The starting design is a 66-residue minibinder that lays a strand alongside a strand of its target, a rosid cytokinin riboside 5'-monophosphate phosphoribohydrolase, and rests a helix on the adjoining surface. All structures and binding outcomes here are computed, not measured.

Target: MHQRKAEMAKHSDAFIALPGGYGTLEELLEVITWAQLGIHDKPVGLLNVDGYYNTFLTFIDKAVEEGFISPKARHIIVSAPTAKDLVKKMEEAKRKE

Starting design: QSLSEKEKRRKARIYIERAFENGEPLIFYIPKSMSREELLDILEVAEEVIRKFFKKKAEERAKRNQ

Here is the predicted structure of the unmutated complex.
């Protein structure tokens, strides 16, 4: 299972999380960690409908402020409130890489 | 669009609705073969489903406060 998920990640163009619970957060953090480990170099998108992920992003920003997450690692996450804006931001993030 | 692509969108809607109701993981691995237009279409479906769910929840909260 882990090797197949890692191989899928190498062949993926992007990863996008929708609003969800613990299972979504678990998978989201797993793909973020894969980016930190260099398994892929793609952005990880959050479709932030109605501000669902605002508190999560505030926590991540706190972790950056406290030094537990590097500013570089913070940029792995790309978020937007709509599908159109998210796709645009993810395309922009891929170009800067 | 091919019939296969229309069926993929229909299956995505059903999957998103069930996963949202059941609390299952909702993360997409986007293959390199997926076009920008296909991705946007799927994400717009997902956005629509989620907004309807949030609107329903907001209405339920407002009813309880009456």
């Amino acid at each position: 299972m882990h090797q197949r998920k890692a191989e899928m990640a190498k062949h993926s163009d992007a990863f996008i999380a929708l609003p969800g619970g613990y299972g979504t957060l678990e998978e989201l953090l797993e793909v973020i960690t894969w980016a930190q480990l260099g398994i892929h170099d793609k952005p990880v998108g959050l479709l932030n409908v109605d501000g669902y992920y605002n508190t999560f992003l505030t926590f991540i920003d706190k972790a950056v402020e406290e030094g537990f997450i590097s500013p570089k690692a913070r940029h792995i996450i790309v978020s937007a409130p709509t599908a159109k804006d998210l796709v645009k931001k993810m395309e922009e993030a891929k170009r800067k890489e | 669009q091919s019939l296969s692509e229309k069926e993929k969108r229909r299956k995505a809607r059903i999957y998103i609705e069930r996963a949202f109701e059941n609390g299952e993981p909702l993360i997409f691995y986007i293959p390199k073969s997926m076009s920008r237009e296909e991705l946007l279409d799927i994400l717009e479906v997902a956005e629509e489903v989620i907004r309807k769910f949030f609107k329903k929840k907001a209405e339920e909260r407002a009813k309880r406060n009456q």

The binder's L26, F28 and I30 make backbone hydrogen bonds along the target from L18 to D13, while binder I27 and Y29 reach toward the target's helices. The binder's second helix runs from R36, paired with target E91, to F54, nestled against target P19, V49, D50 and Y52. Below, residues belong to the binder unless marked as the target's.

Basically, E24D+L26R is predicted to leave binding where it was. D24 hydrogen-bonds to target G21, G23 and T24, and R26 forms salt bridges with target E26 and E27. But position 26 gives up its backbone pairing and packing with target L18, which may cancel the polar gains. The starting design remains the running best.

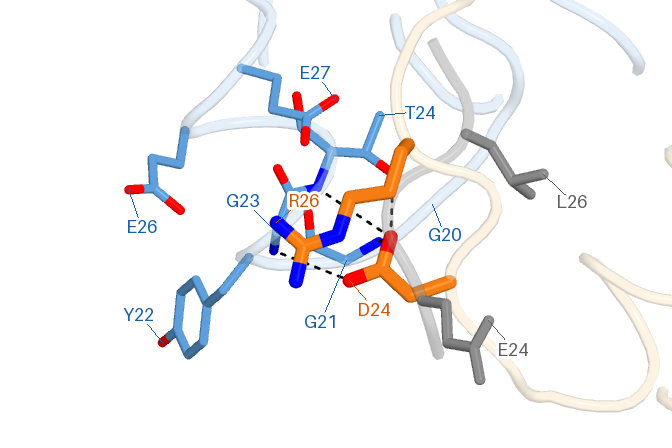
E24D and L26R near target G21, G23, T24, E26 and E27, with old side chains gray, new ones orange and target residues blue. Only one of the repeated predictions is pictured each time, with dashes for its possible hydrogen bonds; the text counts only contacts that most of the models share.

The computed binding call for Y29W+I30L is a loss. W29 adds contact with target A9 and V31, and L30 keeps the isoleucine's partners, while L39 slips off target I16. The contacts don't readily explain the drop, and neither mutation can be singled out.

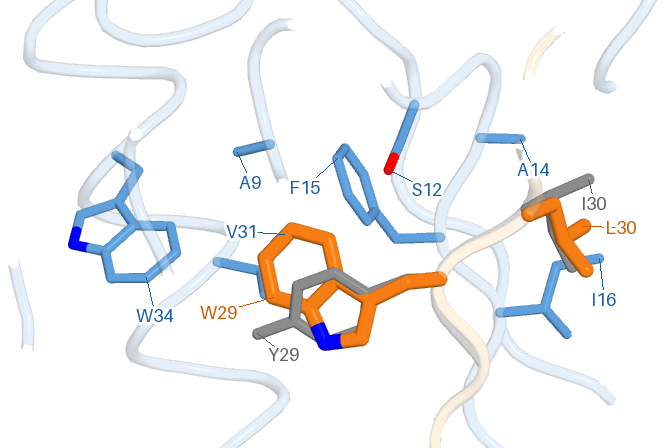
Y29W and I30L among target A9, A14, F15, I16, V31 and W34.

With F28H+F54Y, predicted affinity worsens. H28 preserves the backbone bond to target I16 and packing on target L18, but Y54 loses target P19 and Y52. The added hydroxyl may fit that niche poorly, though the more polar histidine could also cost something.

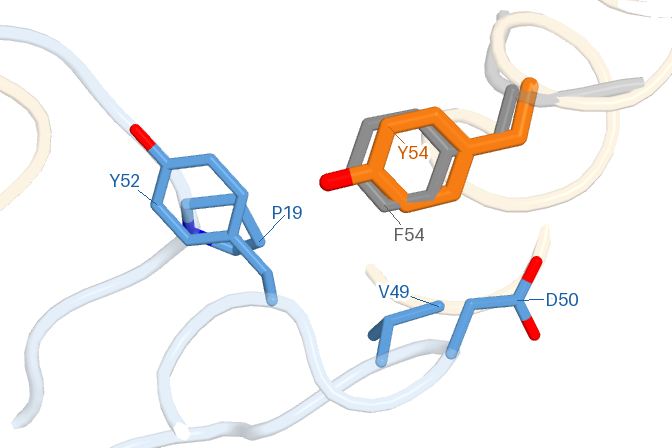
F54Y beside target P19, V49, D50 and Y52.

There is reason to expect that F28M+K32V makes binding neither stronger nor weaker. Methionine keeps the phenylalanine's contacts, suggesting that position 28 needs no ring. V32 removes a positive charge near target K42 but lets go of target H11, and L39 loses target I16.

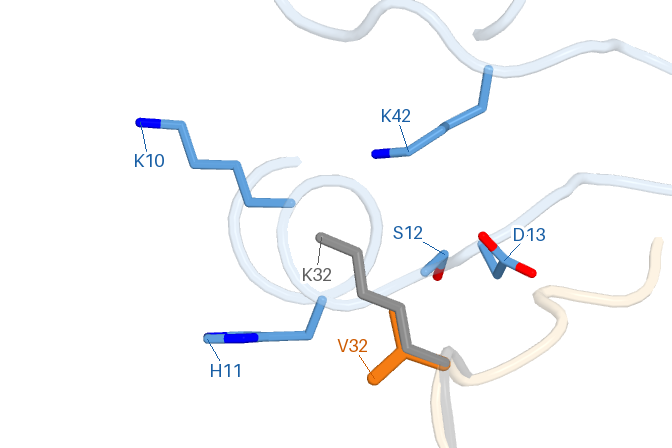
K32V beside target H11, S12, D13 and K42.

In the R36N+L43F mutant, the modelled interaction is essentially unaffected. N36 replaces the salt bridge to target E91 with a hydrogen bond and leaves target V87. F43 stays on target I16 and trades target A83 for L18. These look like roughly even exchanges.

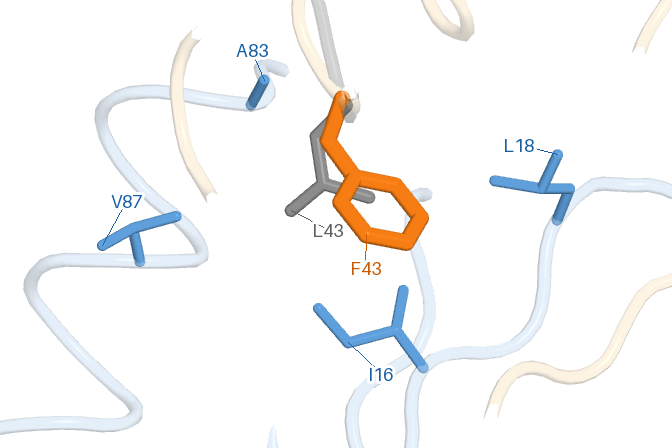
L43F among target I16, L18, A83 and V87.

I27F+R61Y basically pushes predicted binding neither up nor down. F27 keeps target A17, E27 and L28 and spreads onto target F15, I16 and V31, while position 61 makes no lasting contact either way. There seems to be room for a ring at 27, but little reward.

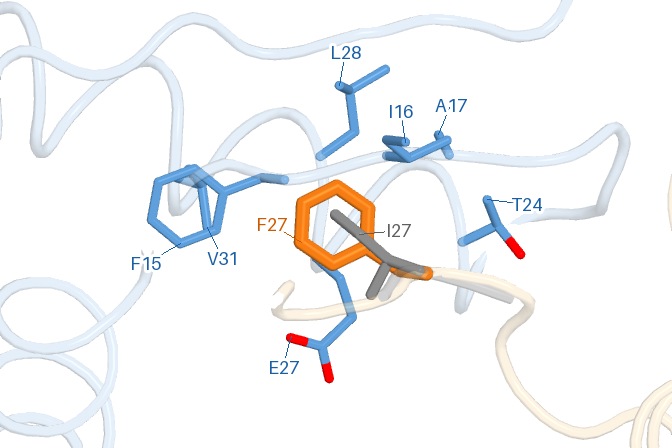
I27F against target F15, I16, A17, E27, L28 and V31.

For L26Q+I42F, the prediction is a gain in binding. Q26 retains the backbone bonds to target L18 and T24 and extends its packing to target P19. Like the isoleucine before it, F42 has no stable target contact, so any effect it has is presumably indirect. Elsewhere E44 meets target A83, while contacts from I27 to target A17 and L39 to target I16 lapse. Either mutation could be responsible, and both carry forward in the new running best.

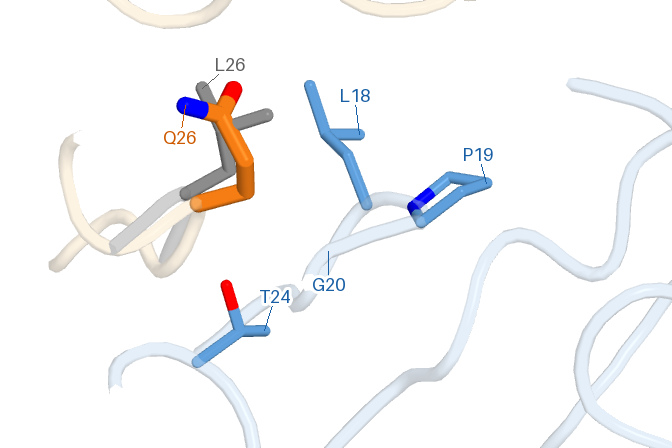
L26Q beside target L18, P19, G20 and T24.

With P25Y+P31Y, computed affinity falls. P25 had rested on target G23 and E27, whereas both tyrosines only graze the surface, and K32 comes away from target H11 and S12. The prolines may help hold the loops flanking the strand in shape.

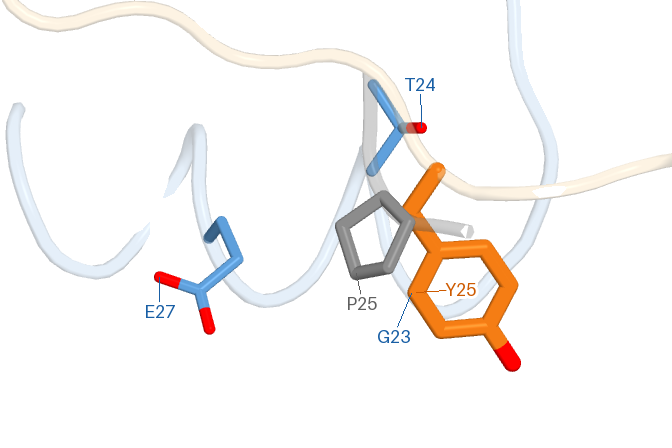
P25Y near target G23, T24 and E27.

We can expect I27F+E47R to bind about as well as the running best. F27 again broadens its footprint. R47 keeps target T82, adds target V49 and moves its hydrogen bond from the backbone of target A83 to that of P81, so this site apparently accepts either charge.

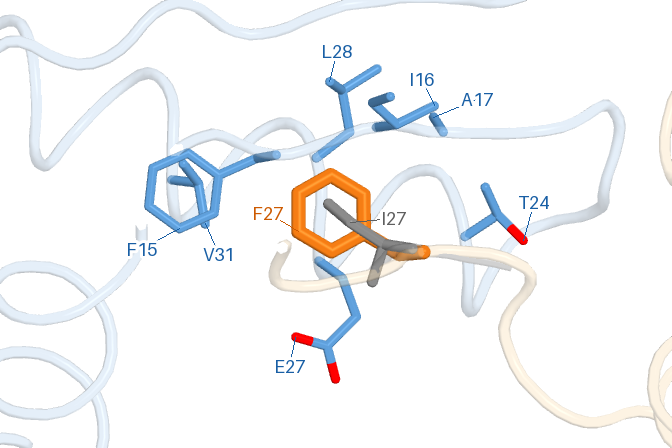
I27F among target F15, I16, A17, E27, L28 and V31.

Under F28Y+K32T, the interaction is predicted to stay much the same. Y28 holds the phenylalanine's contacts. T32 keeps only target D13, losing target H11 and S12 but also the like-charge encounter with target K42, which may balance out.

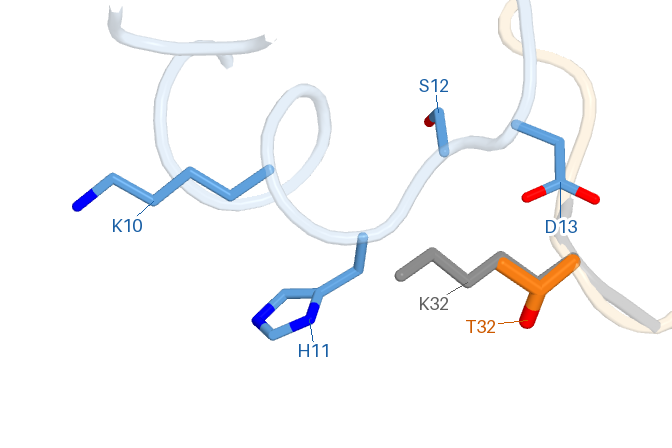
K32T beside target H11, S12 and D13.

Basically, I27N+P31H pushes predicted binding downward. N27 has a backbone hydrogen bond to target T24 but abandons the packing on target E27, L28 and V31. H31 gains a backbone bond to target A14, while Q26 loses its own to target L18. Removing a hydrophobic anchor plausibly lets the strand shift, though losing the proline may contribute.

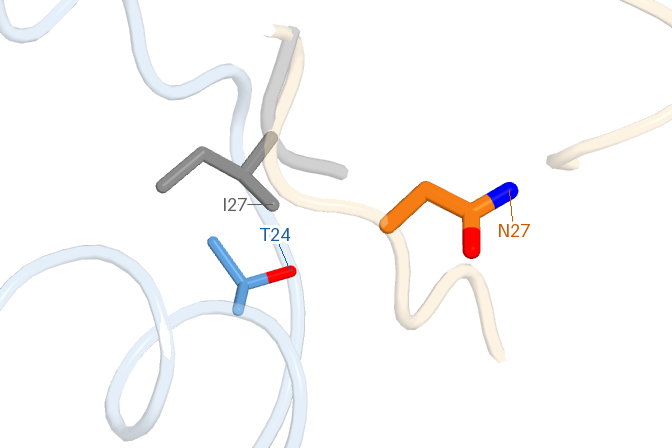
I27N near target T24, with the old binder laid onto the new pose.

The computed call for L40Y+I50T is no real change in binding. Y40 covers target A83, K84 and V87 as leucine did. The smaller T50 keeps target P19 and V49 but no longer reaches target L18, a contact that seems dispensable from this position.

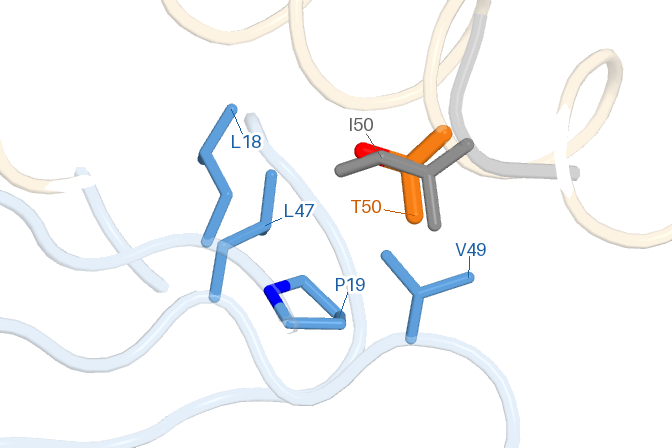
I50T among target L18, P19, L47 and V49.

With I50V+R51L, predicted affinity is maintained. V50 still touches target L18, P19 and V49. L51 stays on target V49 but cannot make the arginine's salt bridge to target D50, suggesting that this charge pair contributes little overall.

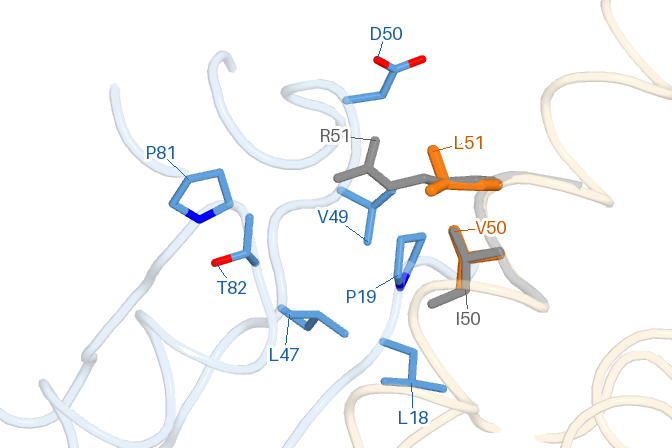
I50V and R51L near target L18, P19, V49 and D50.

There is reason to expect little change in binding from I27L+K32H. L27 packs where isoleucine did, and H32 adds hydrogen bonds to target D13 and the backbone of target H11. Such bonds may do little more than replace those to water.

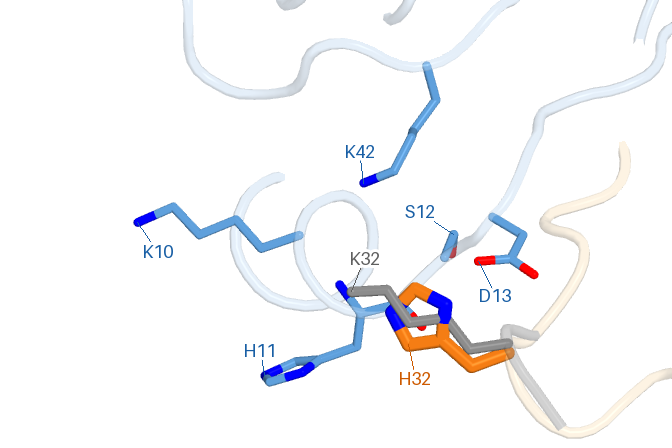
K32H beside target H11, S12, D13 and K42.

In the I27H+F54N mutant, the modelled interaction is disfavoured. H27 touches target F15 and E27 but loses target L28 and V31, and N54 exchanges all the ring's packing for a hydrogen bond to target D50. Both put polar groups where hydrophobic ones sat, and either could account for the loss.

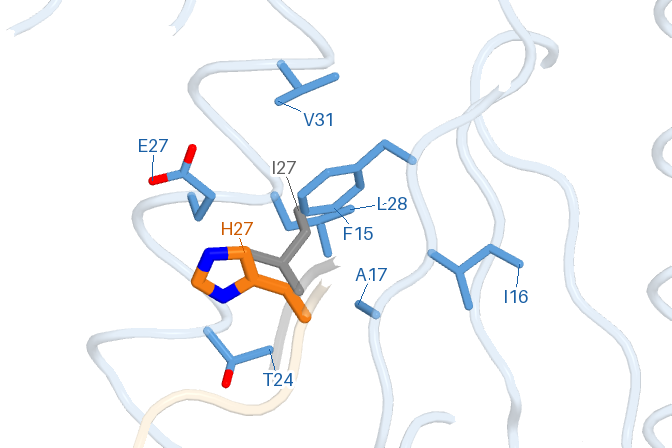
I27H among target F15, E27, L28 and V31.

Q26I+I50T pushes predicted binding upward. I26 keeps the backbone bonds and packing on target L18 but releases target P19. T50 again leaves target L18, which F20 now contacts, and I27 regains target A17. Since I50T made little difference alongside L40Y, the likelier contributor is I26, whose branched side chain suits an extended backbone, but no mutant isolates it. Both mutations join I42F in the running best.

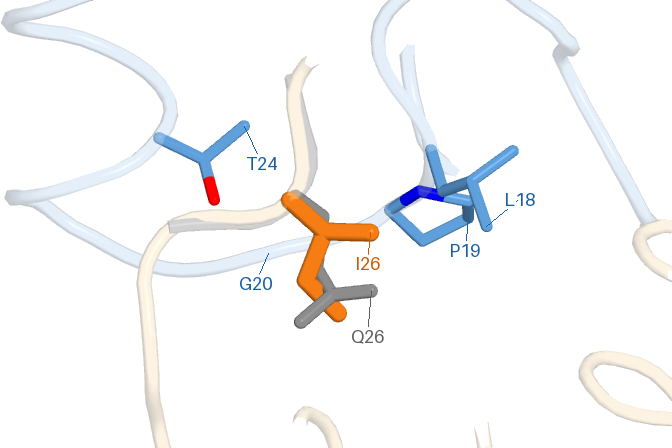
Q26I beside target L18, P19, G20 and T24.

The predicted binding call for I27F+I30E is a loss. F27 spreads out as it did in the mutants that tolerated it, which points to E30. The glutamate keeps the backbone bonds and finds a salt bridge with target K94, but it loses target I16 and brings negative charge close to target D13.

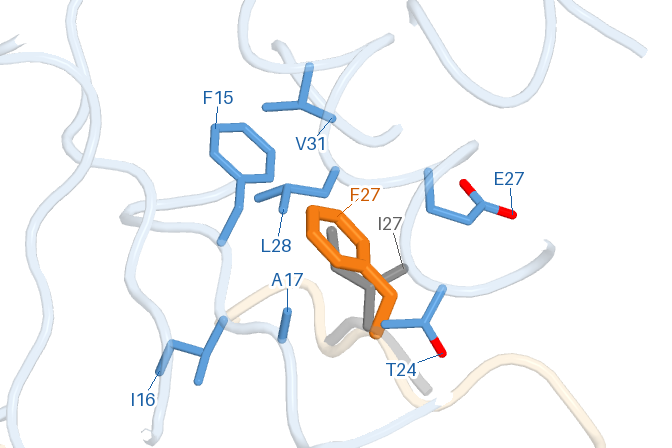
I27F against target F15, I16, A17, E27, L28 and V31.

The best design overall is L26I+I42F+I50T relative to the start, with better predicted binding and a confidently modelled interface.

Final design: QSLSEKEKRRKARIYIERAFENGEPIIFYIPKSMSREELLDFLEVAEEVTRKFFKKKAEERAKRNQ

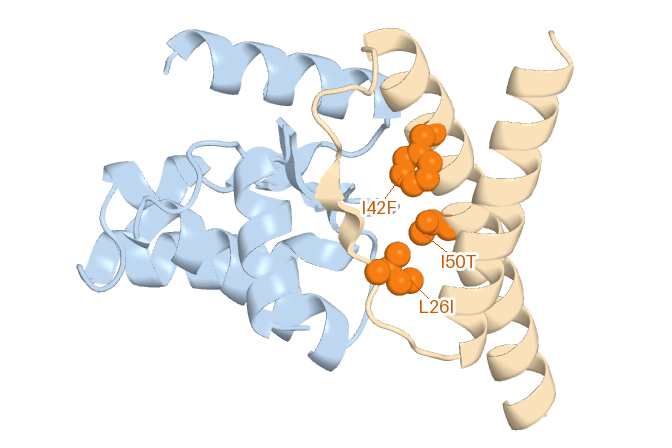
The final complex, with the target pale blue, the binder pale orange and side chains that differ from the start as orange spheres.

The predictions favour a binder whose backbone at 26, 28 and 30 stays paired with the target from L18 to D13. Along that stretch they favour isoleucine at 26, a hydrophobic residue at 27 (isoleucine, leucine or phenylalanine), and keeping Y29, I30 and the flanking prolines. Position 28 accepts phenylalanine, methionine or tyrosine. On the helix, they favour nonpolar packing from 43 onto target I16 and phenylalanine at 54 against target P19 and Y52, while 36, 40, 47, 50 and 51 tolerate variety, as does loop position 32. Because the mutations came in pairs, these preferences are inferences. The changes to avoid appear to be polar side chains at 27 or 54, an acid at 30 beside target D13, and giving up hydrophobic anchors for extra hydrogen bonds or salt bridges.